# A nanobody against V-type ATP synthase subunit D

The target was bacterial V-type ATP synthase subunit D: MILRINPNRMELLKLRKRLALARRGHKLLEDKLEEMMRRFLVLLKDIDKAKIDFTERTRSIVTDLLYCRITSSRRDFEETISKVESHMKLNISTIRIMNVKVPEFEIQELKIDKHYSFFKTSAQLDFVVANAPELIRSLLKLAQLLKTLNILSYEIERTRRRVNALEYILIPSIEETIRYITQKLSEFERGNLVRLMRVKEIVRSH

The starting nanobody, numbered sequentially like the target, was: QVQLQESGGGLVQPGGSLRLSCAASGTLSDFNIGGWYRQAPGKERELVASIDSDGLQAYAESVEGRFTISRDNVKNTLYLQMNSLKPEDTAMYYCRDFDSGSWGQGTQVTVSS

Predicted starting complex, target first:
């Protein structure tokens, strides 16, 4: 690819400056890409921990619910569950990780109201209701991390494409054009010397 | 996200001219290099013209002097003015926004006598 630029010394100097800037920008983007990849790997570890925590909490609560379902009639279980009321107020904001906007979930209010009779229920149901807030928190933590992973992955690919554009398109085009203009200026200088030599021969003959 | 739609292709006689347009949804900004590629039947896509956000234009040797790329940042549109068309220029023409990696659907250019 050859840039459409007039072959003169002013444009050659501008191209050399532009090449230096492009090389610096390429290095900065490569360094940014490496740091984002490092943070991506840390995020994967955090997601594994959050997934394990969520899975363990889910297993415990489901186990206790199954016990309640087995030890009571379907009607009694469903009636008791229908009397559990919950209220959650969730605030979603953004934070920046390497200038990438990612979500941060903040639970402002989480209440679970028990309106069922203590004498008609098992202790396992009370444990389920008591542990439900932490299950919800663990789910929201996992969701936040997964969304962050998605956004960071997109930004990594975008940065990689920018690095590739500089490396394989812009920098080679500037380098090739510098070589072309340098050759043309050298040819022009040699042509002037030949013309000057011919002028000297003509003057000598007269 | 950037979505691209090419237009302006068609059938033209040798020596004729066409102007291709590529409308982009979104902003073409910051180290955003736009370009036109072409793919003749049985050949790989090749980059024929590119333009960066500062308007610096680059061309393949096969089209230098005949094609002119331009951009309108207000309309988010890339243009390719193709003059002195040759039968060798017959291809499907695609625009690309390099930052997003997006391709358009392509527009057919056919040059035949």
């Amino acid at each position: 690819m050859i840039l459409r630029i007039n072959p003169n010394r002013m444009e050659l100097l501008k191209l050399r400056k532009r090449l230096a800037l492009a090389r610096r920008g390429h290095k900065l983007l490569e360094d940014k890409l490496e740091e984002m990849m490092r943070r991506f790997l840390v995020l994967l570890k955090d997601i594994d921990k959050a997934k394990i925590d969520f899975t363990e909490r889910t297993r415990s609560i489901v186990t206790d619910l199954l016990y309640c379902r087995i030890t009571s009639s379907r009607r009694d279980f469903e009636e008791t569950i229908s009397k559990v009321e919950s209220h959650m107020k969730l605030n979603i904001s953004t934070i920046r990780i390497m200038n990438v906007k990612v979500p941060e979930f903040e639970i402002q209010e989480l209440k679970i109201d028990k309106h069922y009779s203590f004498f008609k229920t098992s202790a396992q149901l009370d444990f389920v209701v008591a542990n439900a807030p932490e299950l919800i928190r663990s789910l929201l933590k996992l969701a936040q991390l997964l969304k962050t992973l998605n956004i960071l992955s997109y930004e990594i690919e975008r940065t990689r494409r920018r690095v590739n554009a500089l490396e394989y398109i812009l920098i080679p085009s500037i380098e090739e054009t510098i070589r072309y203009i340098t050759q043309k200026l050298s040819e022009f200088e040699r042509g002037n010397l030949v013309r000057l030599m011919r002028v000297k021969e003509i003057v000598r003959s007269h | 996200q950037v979505q691209l739609q090419e237009s302006g292709g068609g059938l033209v006689q040798p020596g004729g001219s066409l102007r291709l347009s590529c409308a982009a949804s979104g902003t073409l900004s910051d180290f955003n290099i736009g370009g036109w590629y072409r793919q003749a039947p049985g050949k790989e896509r090749e980059l024929v013209a590119s333009i960066d956000s500062d308007g610096l234009q680059a061309y393949a040797e096969s089209v230098e002097g005949r094609f002119t790329i331009s951009r309108d940042n207000v309309k988010n549109t890339l243009y390719l003015q193709m003059n002195s068309l040759k039968p060798e220029d017959t291809a499907m023409y695609y625009c690309r926004d390099f930052d997003s990696g997006s391709w358009g659907q392509g527009t057919q250019v056919t040059v035949s006598s």

However plausible, all structures and binding effects described here were computed, not measured.

## The CDR loops

The first step combined Ile33→Tyr in CDR1 with Gly101→Gln in CDR3. Neither original residue had known partners, because the starting nanobody could not be placed reliably on the target. Following these changes, the target was predicted to be bound less well. The variant's position was also uncertain, so no contact explained the loss, and both changes were dropped.

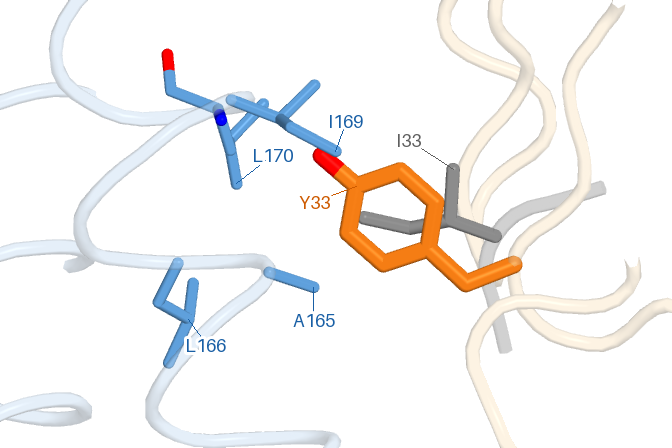
Ile33→Tyr with target Ala165, Leu166, Ile169 and Leu170, showing the old side chain in gray, the new in orange and target residues in blue. Here and below, any dashes link polar atoms that lie close in one sampled model; the description keeps to bonds found in a majority of the models.

Next came Tyr59→Leu in CDR2, where the tyrosine's contacts were likewise unknown. The modelled interaction lost strength against the starting sequence, which remained the working design. Again there was no dependable arrangement from which to infer a cause.

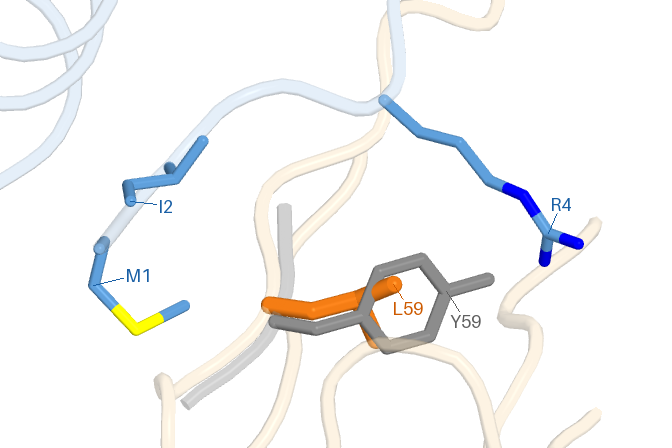
Tyr59→Leu with target Met1, Ile2 and Arg4.

Ile33→Phe was then paired with Ser50→Gly in CDR2, still without established partners for either old residue. Against the target, this variant was predicted to perform better, and it became the working design. A defined complex emerged, with Phe33 resting against target Ile169 and Leu170 and Gly50 grazing target Met1. An aromatic ring suits such a nonpolar helical surface, although the gain could not be assigned to either change alone.

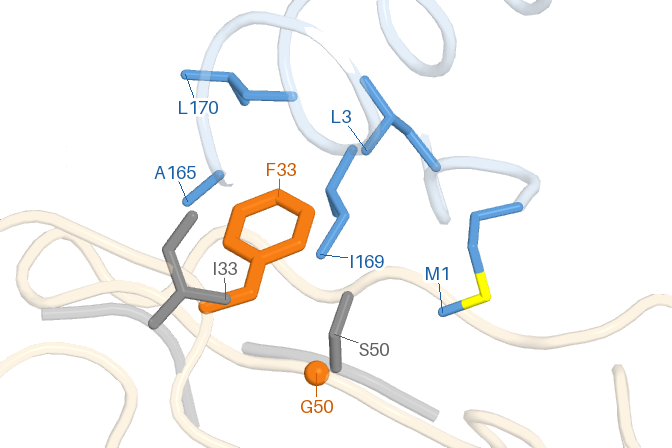
Ile33→Phe and Ser50→Gly with target Met1, Leu3, Ala165, Ile169 and Leu170.

## Around the target's arginines

Asp54→Thr in CDR2 was tried with Gly101→Ala. Asp54 had formed a salt bridge with target Arg18, while Gly101 just reached target Arg161. With these changes, predicted binding was weaker than in the working design, and they were discarded. Thr54 only brushed Arg18, and Ala101 had no lasting partner. Losing the charge pair was a plausible cause, though the alanine may have contributed.

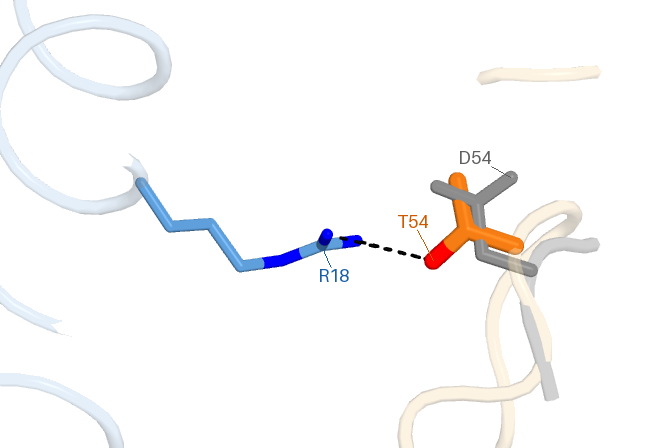
Asp54→Thr with target Arg18.

The next step made Asp99→Gln and Gly101→Asp, both in CDR3. Asp99 had lain against target Arg158, formed salt bridges with Arg158 and Arg162, and made a backbone hydrogen bond to Arg161, the residue Gly101 grazed. The computed interaction lost a great deal of strength, and the pair was rejected. The nanobody could no longer be positioned with confidence, suggesting that an acid at 101 was no substitute for the one at 99.

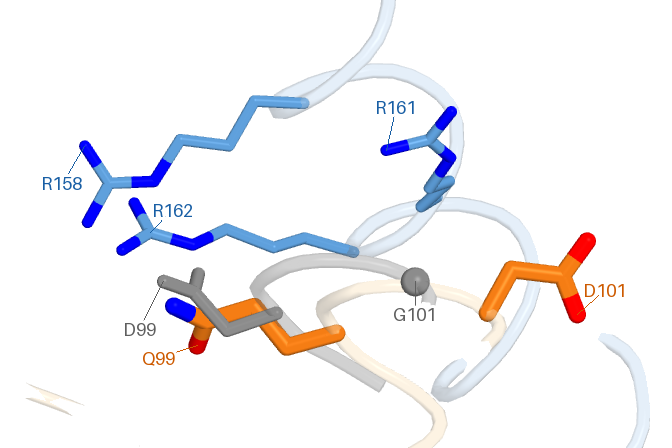
Asp99→Gln and Gly101→Asp with target Arg158, Arg161 and Arg162.

Asp54→Glu, Tyr59→Trp and Asp99→Glu followed together. The aspartates had held their salt bridges to target Arg18, Arg158 and Arg162. Tyr59 had leaned on and hydrogen-bonded to target Arg4, and paired backbone to backbone with target Ile2. This variant performed far worse than the working design in the predictions and was set aside. No reliable complex remained, even though every charge was preserved. The longer acids or the larger ring may have fitted poorly.

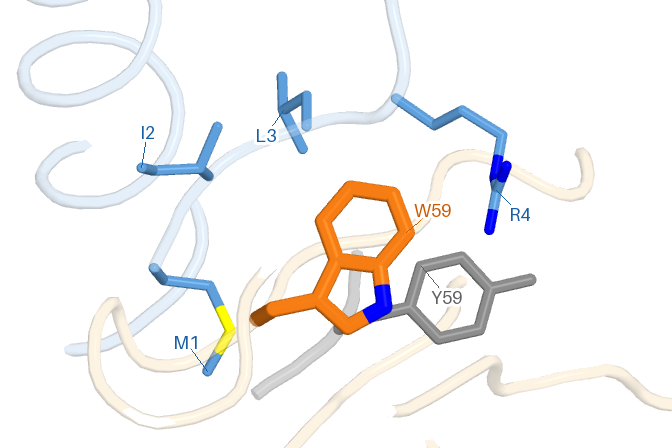
Tyr59→Trp with target Met1, Ile2, Leu3 and Arg4.

## The nonpolar patch and its surroundings

Gly50→Phe was combined with Phe98→Trp and Ser100→Ile in CDR3. Gly50 had scarcely met target Met1, Phe98 had covered target Ala165 and Ile169, and both Phe98 and Ser100 had made backbone hydrogen bonds to target Arg161. Following these changes, the target was expected to be bound better, and all three entered the working design.

Phe50 now spanned target Met1, Leu3, Ile169, Leu170 and Ser173, linking the N-terminal segment to the helix. Trp98 still covered Ala165 and Ile169, while Ile100 only skimmed Arg161. Binder Phe33, Asp52 and Ala58 gained packing, whereas Phe31 and Leu56 lost some. Filling the space beside the glycine was the likeliest benefit, but it was not tested alone.

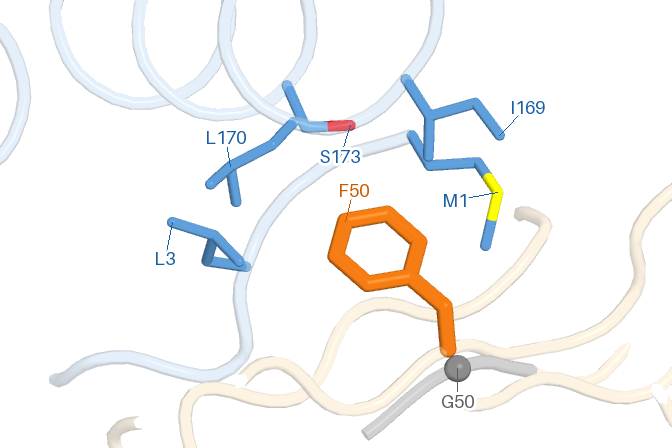
Gly50→Phe with target Met1, Leu3, Ile169, Leu170 and Ser173.

Gly34→Met altered a CDR1 residue that had no consistent contact with the target. The modelled interaction gained strength, and the methionine was carried forward. Met34 had no steady target partner either, but binder Phe31 now settled against target Arg162, Ala165 and Leu166. The effect was probably indirect, with the methionine supporting a loop shape that presented Phe31 to the helix.

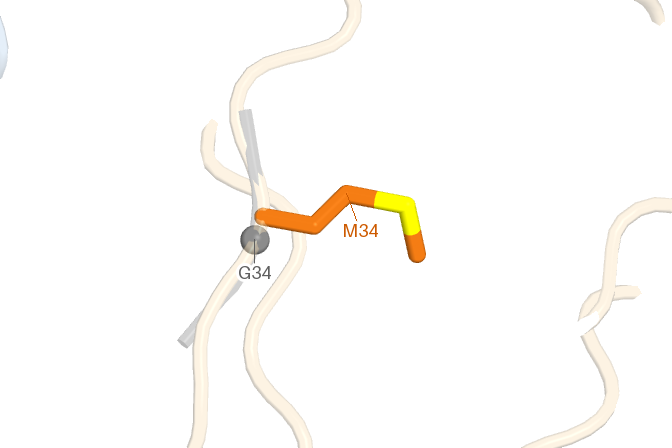
Gly34→Met, with no target residue near enough to be drawn.

## CDR3 and the polar margins

Asp54→Lys and Asp99→Tyr replaced the acids that paired with target Arg18 and with target Arg158 and Arg162, respectively. Against the target, the variant was predicted to perform far worse than the working design, and it was abandoned. Lys54 hardly touched Arg18, whose charge it shared. Tyr99 lay against Arg158 and Arg162 and hydrogen-bonded to Arg158, but these contacts apparently could not make up for the missing salt bridges. Binder Phe31 and Phe50 also lost some packing.

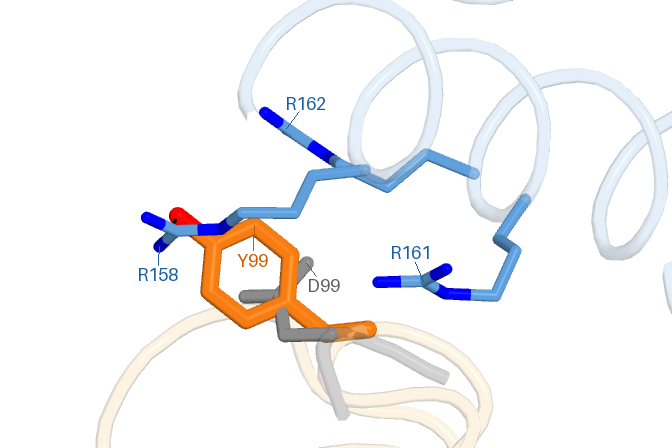
Asp99→Tyr with target Arg158, Arg161 and Arg162.

Ser29→Pro in CDR1 came with Trp98→Pro and Asp99→Gly. Ser29 had grazed target Arg162, Trp98 had covered target Ala165 and Ile169, and Asp99 had supplied its salt bridges. After these changes, computed binding was much weaker, so the working design stood. Pro29 met target Arg158, and Pro98 lay against target Arg161, Arg162 and Ala165 but missed Ile169. Gly99 made only glancing contacts. Losing both the ring and the charge probably mattered, and the backbone's preferred shape may also have shifted.

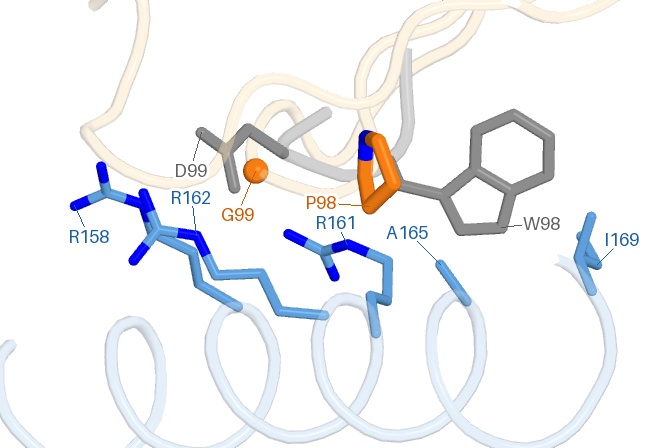
Trp98→Pro and Asp99→Gly with target Arg158, Arg161, Arg162, Ala165 and Ile169.

Gln57→Glu in CDR2 was paired with Ile100→Ser. Gln57 had been hydrogen-bonded backbone to backbone with target Arg4, and Ile100 had skimmed target Arg161. The predicted interaction kept about the strength of the working design, which was left unchanged. Glu57 preserved the backbone bond and Ser100 restored one to Arg161, while a little packing was lost elsewhere. Both positions seemed tolerant, as backbone bonding would allow, although opposing effects could have cancelled.

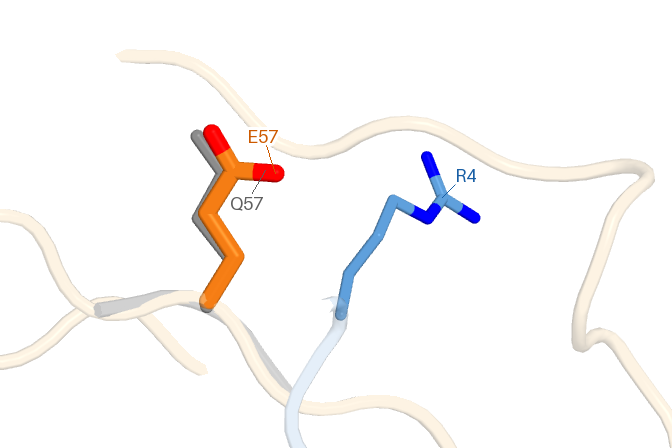
Gln57→Glu with target Arg4.

Trp98→Ser was tested alone, removing the ring that covered target Ala165 and Ile169 from a residue whose backbone bonded to target Arg161. The variant performed worse than the working design in the calculations and was not kept. Ser98 retained the backbone bond but lost the packing, and binder Phe31, Phe50 and Asp52 each gave up contact too. New hydrogen bonds from binder Ser29 and Tyr59 did not compensate, which suggested that position 98 needed nonpolar bulk.

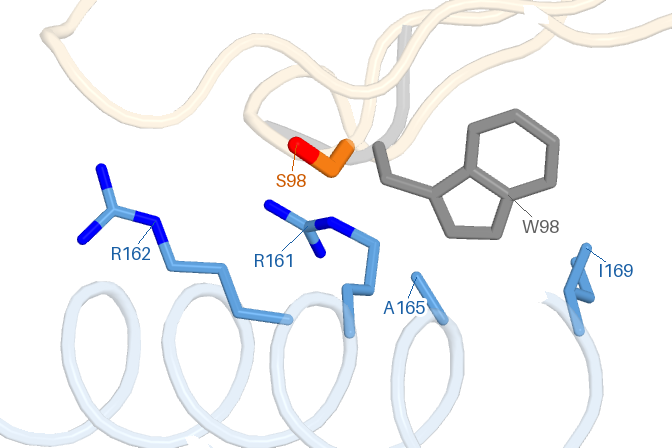
Trp98→Ser with target Arg161, Arg162, Ala165 and Ile169.

## The N-terminal segment and the helix face

Tyr59→Ile replaced the ring that rested against target Arg4. Following this change, the target was predicted to be bound about as well as by the working design, which retained its tyrosine. Ile59 only brushed target Met1, Ile2 and Arg4. Framework residues Glu64, Phe67 and Thr68 lost their polar links to Arg4, while Trp98 gained contact with target Arg161. These links to Arg4 appeared dispensable here, though the contacts did not explain why leucine had fared worse in the starting sequence.

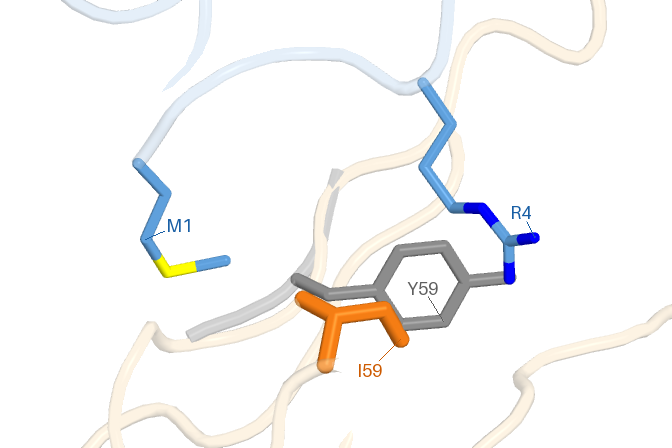
Tyr59→Ile with target Met1 and Arg4.

Gly101→Trp put a large ring where the glycine had just reached target Arg161. The computed interaction lost strength against the working design, and the glycine stayed. Trp101 did lie against Arg161, but binder Phe50 lost target Leu3 and Asp54 lost its packing against target Arg18. Since every variant replacing Gly101 had fared worse, the loop may have needed glycine's flexibility, although only tryptophan was tested alone.

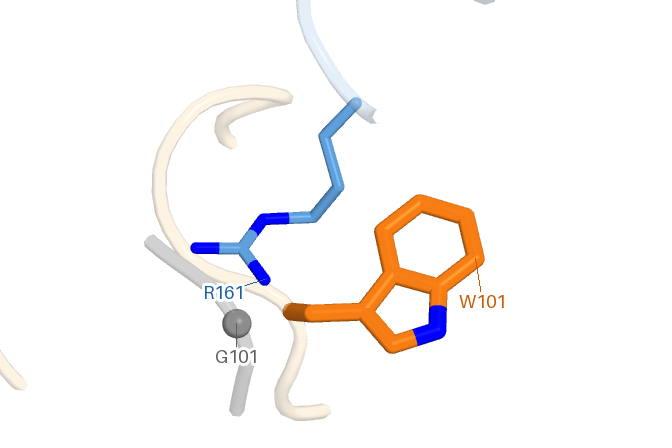
Gly101→Trp with target Arg161.

Phe50→Ser was combined with Asp52→Glu in CDR2. Phe50 had linked target Met1 and Leu3 to Ile169, Leu170 and Ser173, while Asp52 had paired with target Arg18 and touched Leu170. Against the target, this variant was expected to perform worse than the working design, and it was dropped. Glu52 kept the aspartate's contacts, but Ser50 merely grazed Met1 and Ile169. The missing ring was therefore the more likely cause.

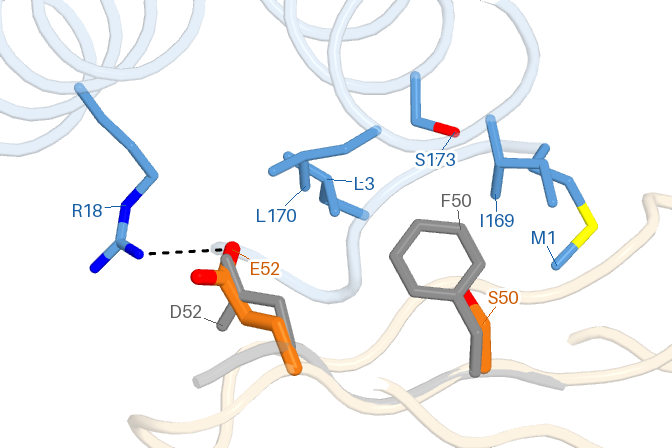
Phe50→Ser and Asp52→Glu with target Met1, Leu3, Arg18, Ile169, Leu170 and Ser173.

Phe31→Leu exchanged the CDR1 ring lying against target Arg162, Ala165 and Leu166 for a smaller nonpolar group. With this change, modelled binding was weaker, and the phenylalanine was retained. Leu31 found no stable partner, and binder Asp52 lost its contact with target Leu170. Hydrophobicity alone seemed insufficient, perhaps because the site needed the reach and flat face of a ring.

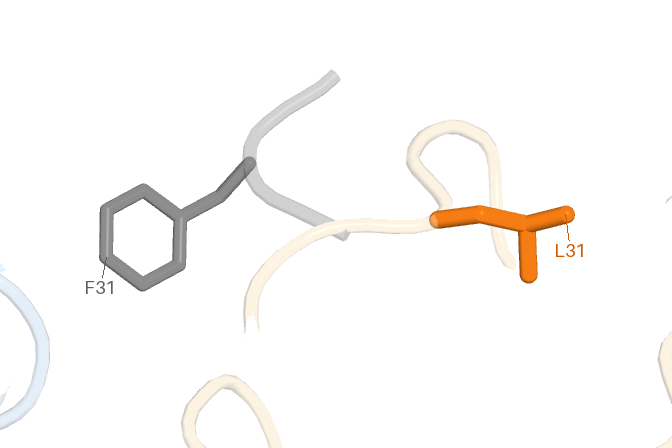
Phe31→Leu, with the old binder overlaid on the new pose and no target residue close enough to show.

## Beside Arg158, Arg161 and Arg162

Asp99→Gln was now made alone, neutralizing the partner of target Arg158 and Arg162. The predicted interaction lost much of the working design's strength, and the change was rejected. Gln99 hydrogen-bonded to Arg158 and kept the backbone bond to target Arg161, but both salt bridges were gone. A neutral amide apparently could not replace a carboxylate among these arginines. Given the earlier result with the glutamate-containing variant, aspartate's short length may also have mattered.

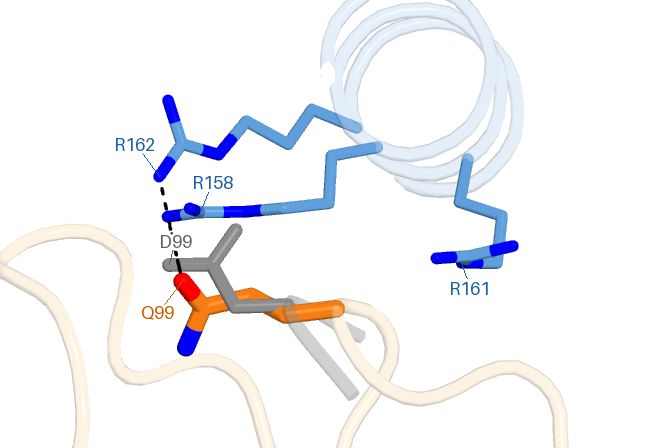
Asp99→Gln with target Arg158, Arg161 and Arg162.

Ser29→Tyr was joined with Arg96→Pro in CDR3. Ser29 had lightly touched target Arg162, and Arg96 had sat close to the like charge of target Arg161. This variant performed far worse than the working design in the predictions and was discarded. It could not be placed reliably, so any relief of repulsion brought no net benefit. Proline may have distorted the base of CDR3, but the tyrosine could not be ruled out.

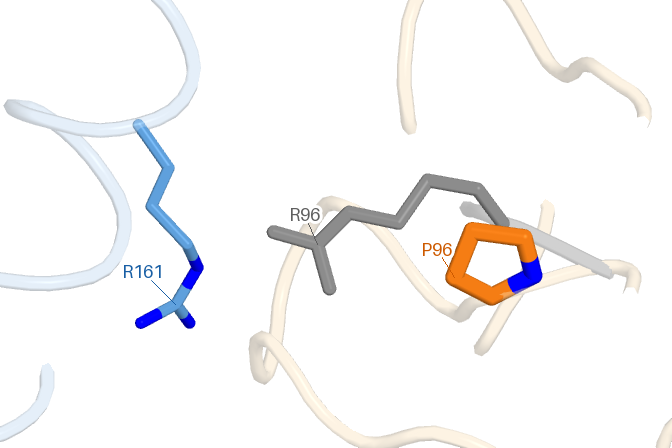
Arg96→Pro with target Arg161.

## What the target asks of a binder

The best design overall carried Ile33→Phe, Gly34→Met, Ser50→Phe, Phe98→Trp and Ser100→Ile. It was predicted to bind far better than the start, with a confidently modelled interface.

Its sequence was: QVQLQESGGGLVQPGGSLRLSCAASGTLSDFNFMGWYRQAPGKERELVAFIDSDGLQAYAESVEGRFTISRDNVKNTLYLQMNSLKPEDTAMYYCRDWDIGSWGQGTQVTVSS

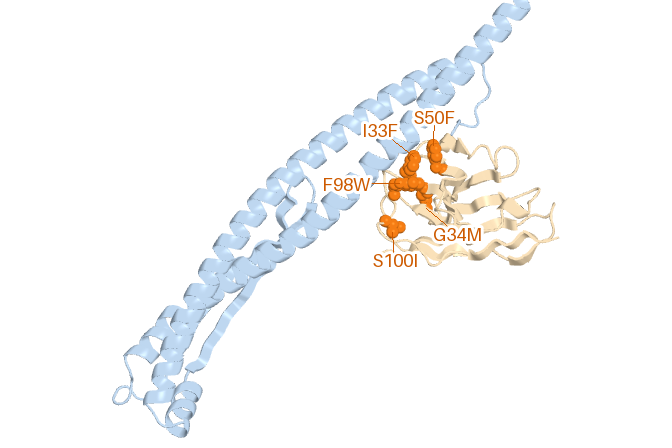
The whole final complex, with the target pale blue, the binder pale orange and side chains that differ from the start as orange spheres.

The predictions favored aromatic side chains over the nonpolar surface formed by target Ala165, Leu166, Ile169 and Leu170, together with Met1 and Leu3. Binder Phe31, Phe33, Phe50 and Trp98 covered this patch, and Met34 seemed to help from outside the interface.

Around the patch, they favored acids facing the target's arginines. Binder Asp99, paired with Arg158 and Arg162, had the clearest support. Asp30 also met Arg162, and Asp52 and Asp54 met Arg18. Binder positions 57, 59 and 100 appeared more tolerant once the aromatic contacts were in place.

The predictions argued against neutralizing Asp99, shrinking the rings at 31 and 98, or adding bulk at Gly101. Less certainly, because the changes came in groups, they also disfavored a small residue at 50, loss of the acid at 54, and proline at 96 or 98.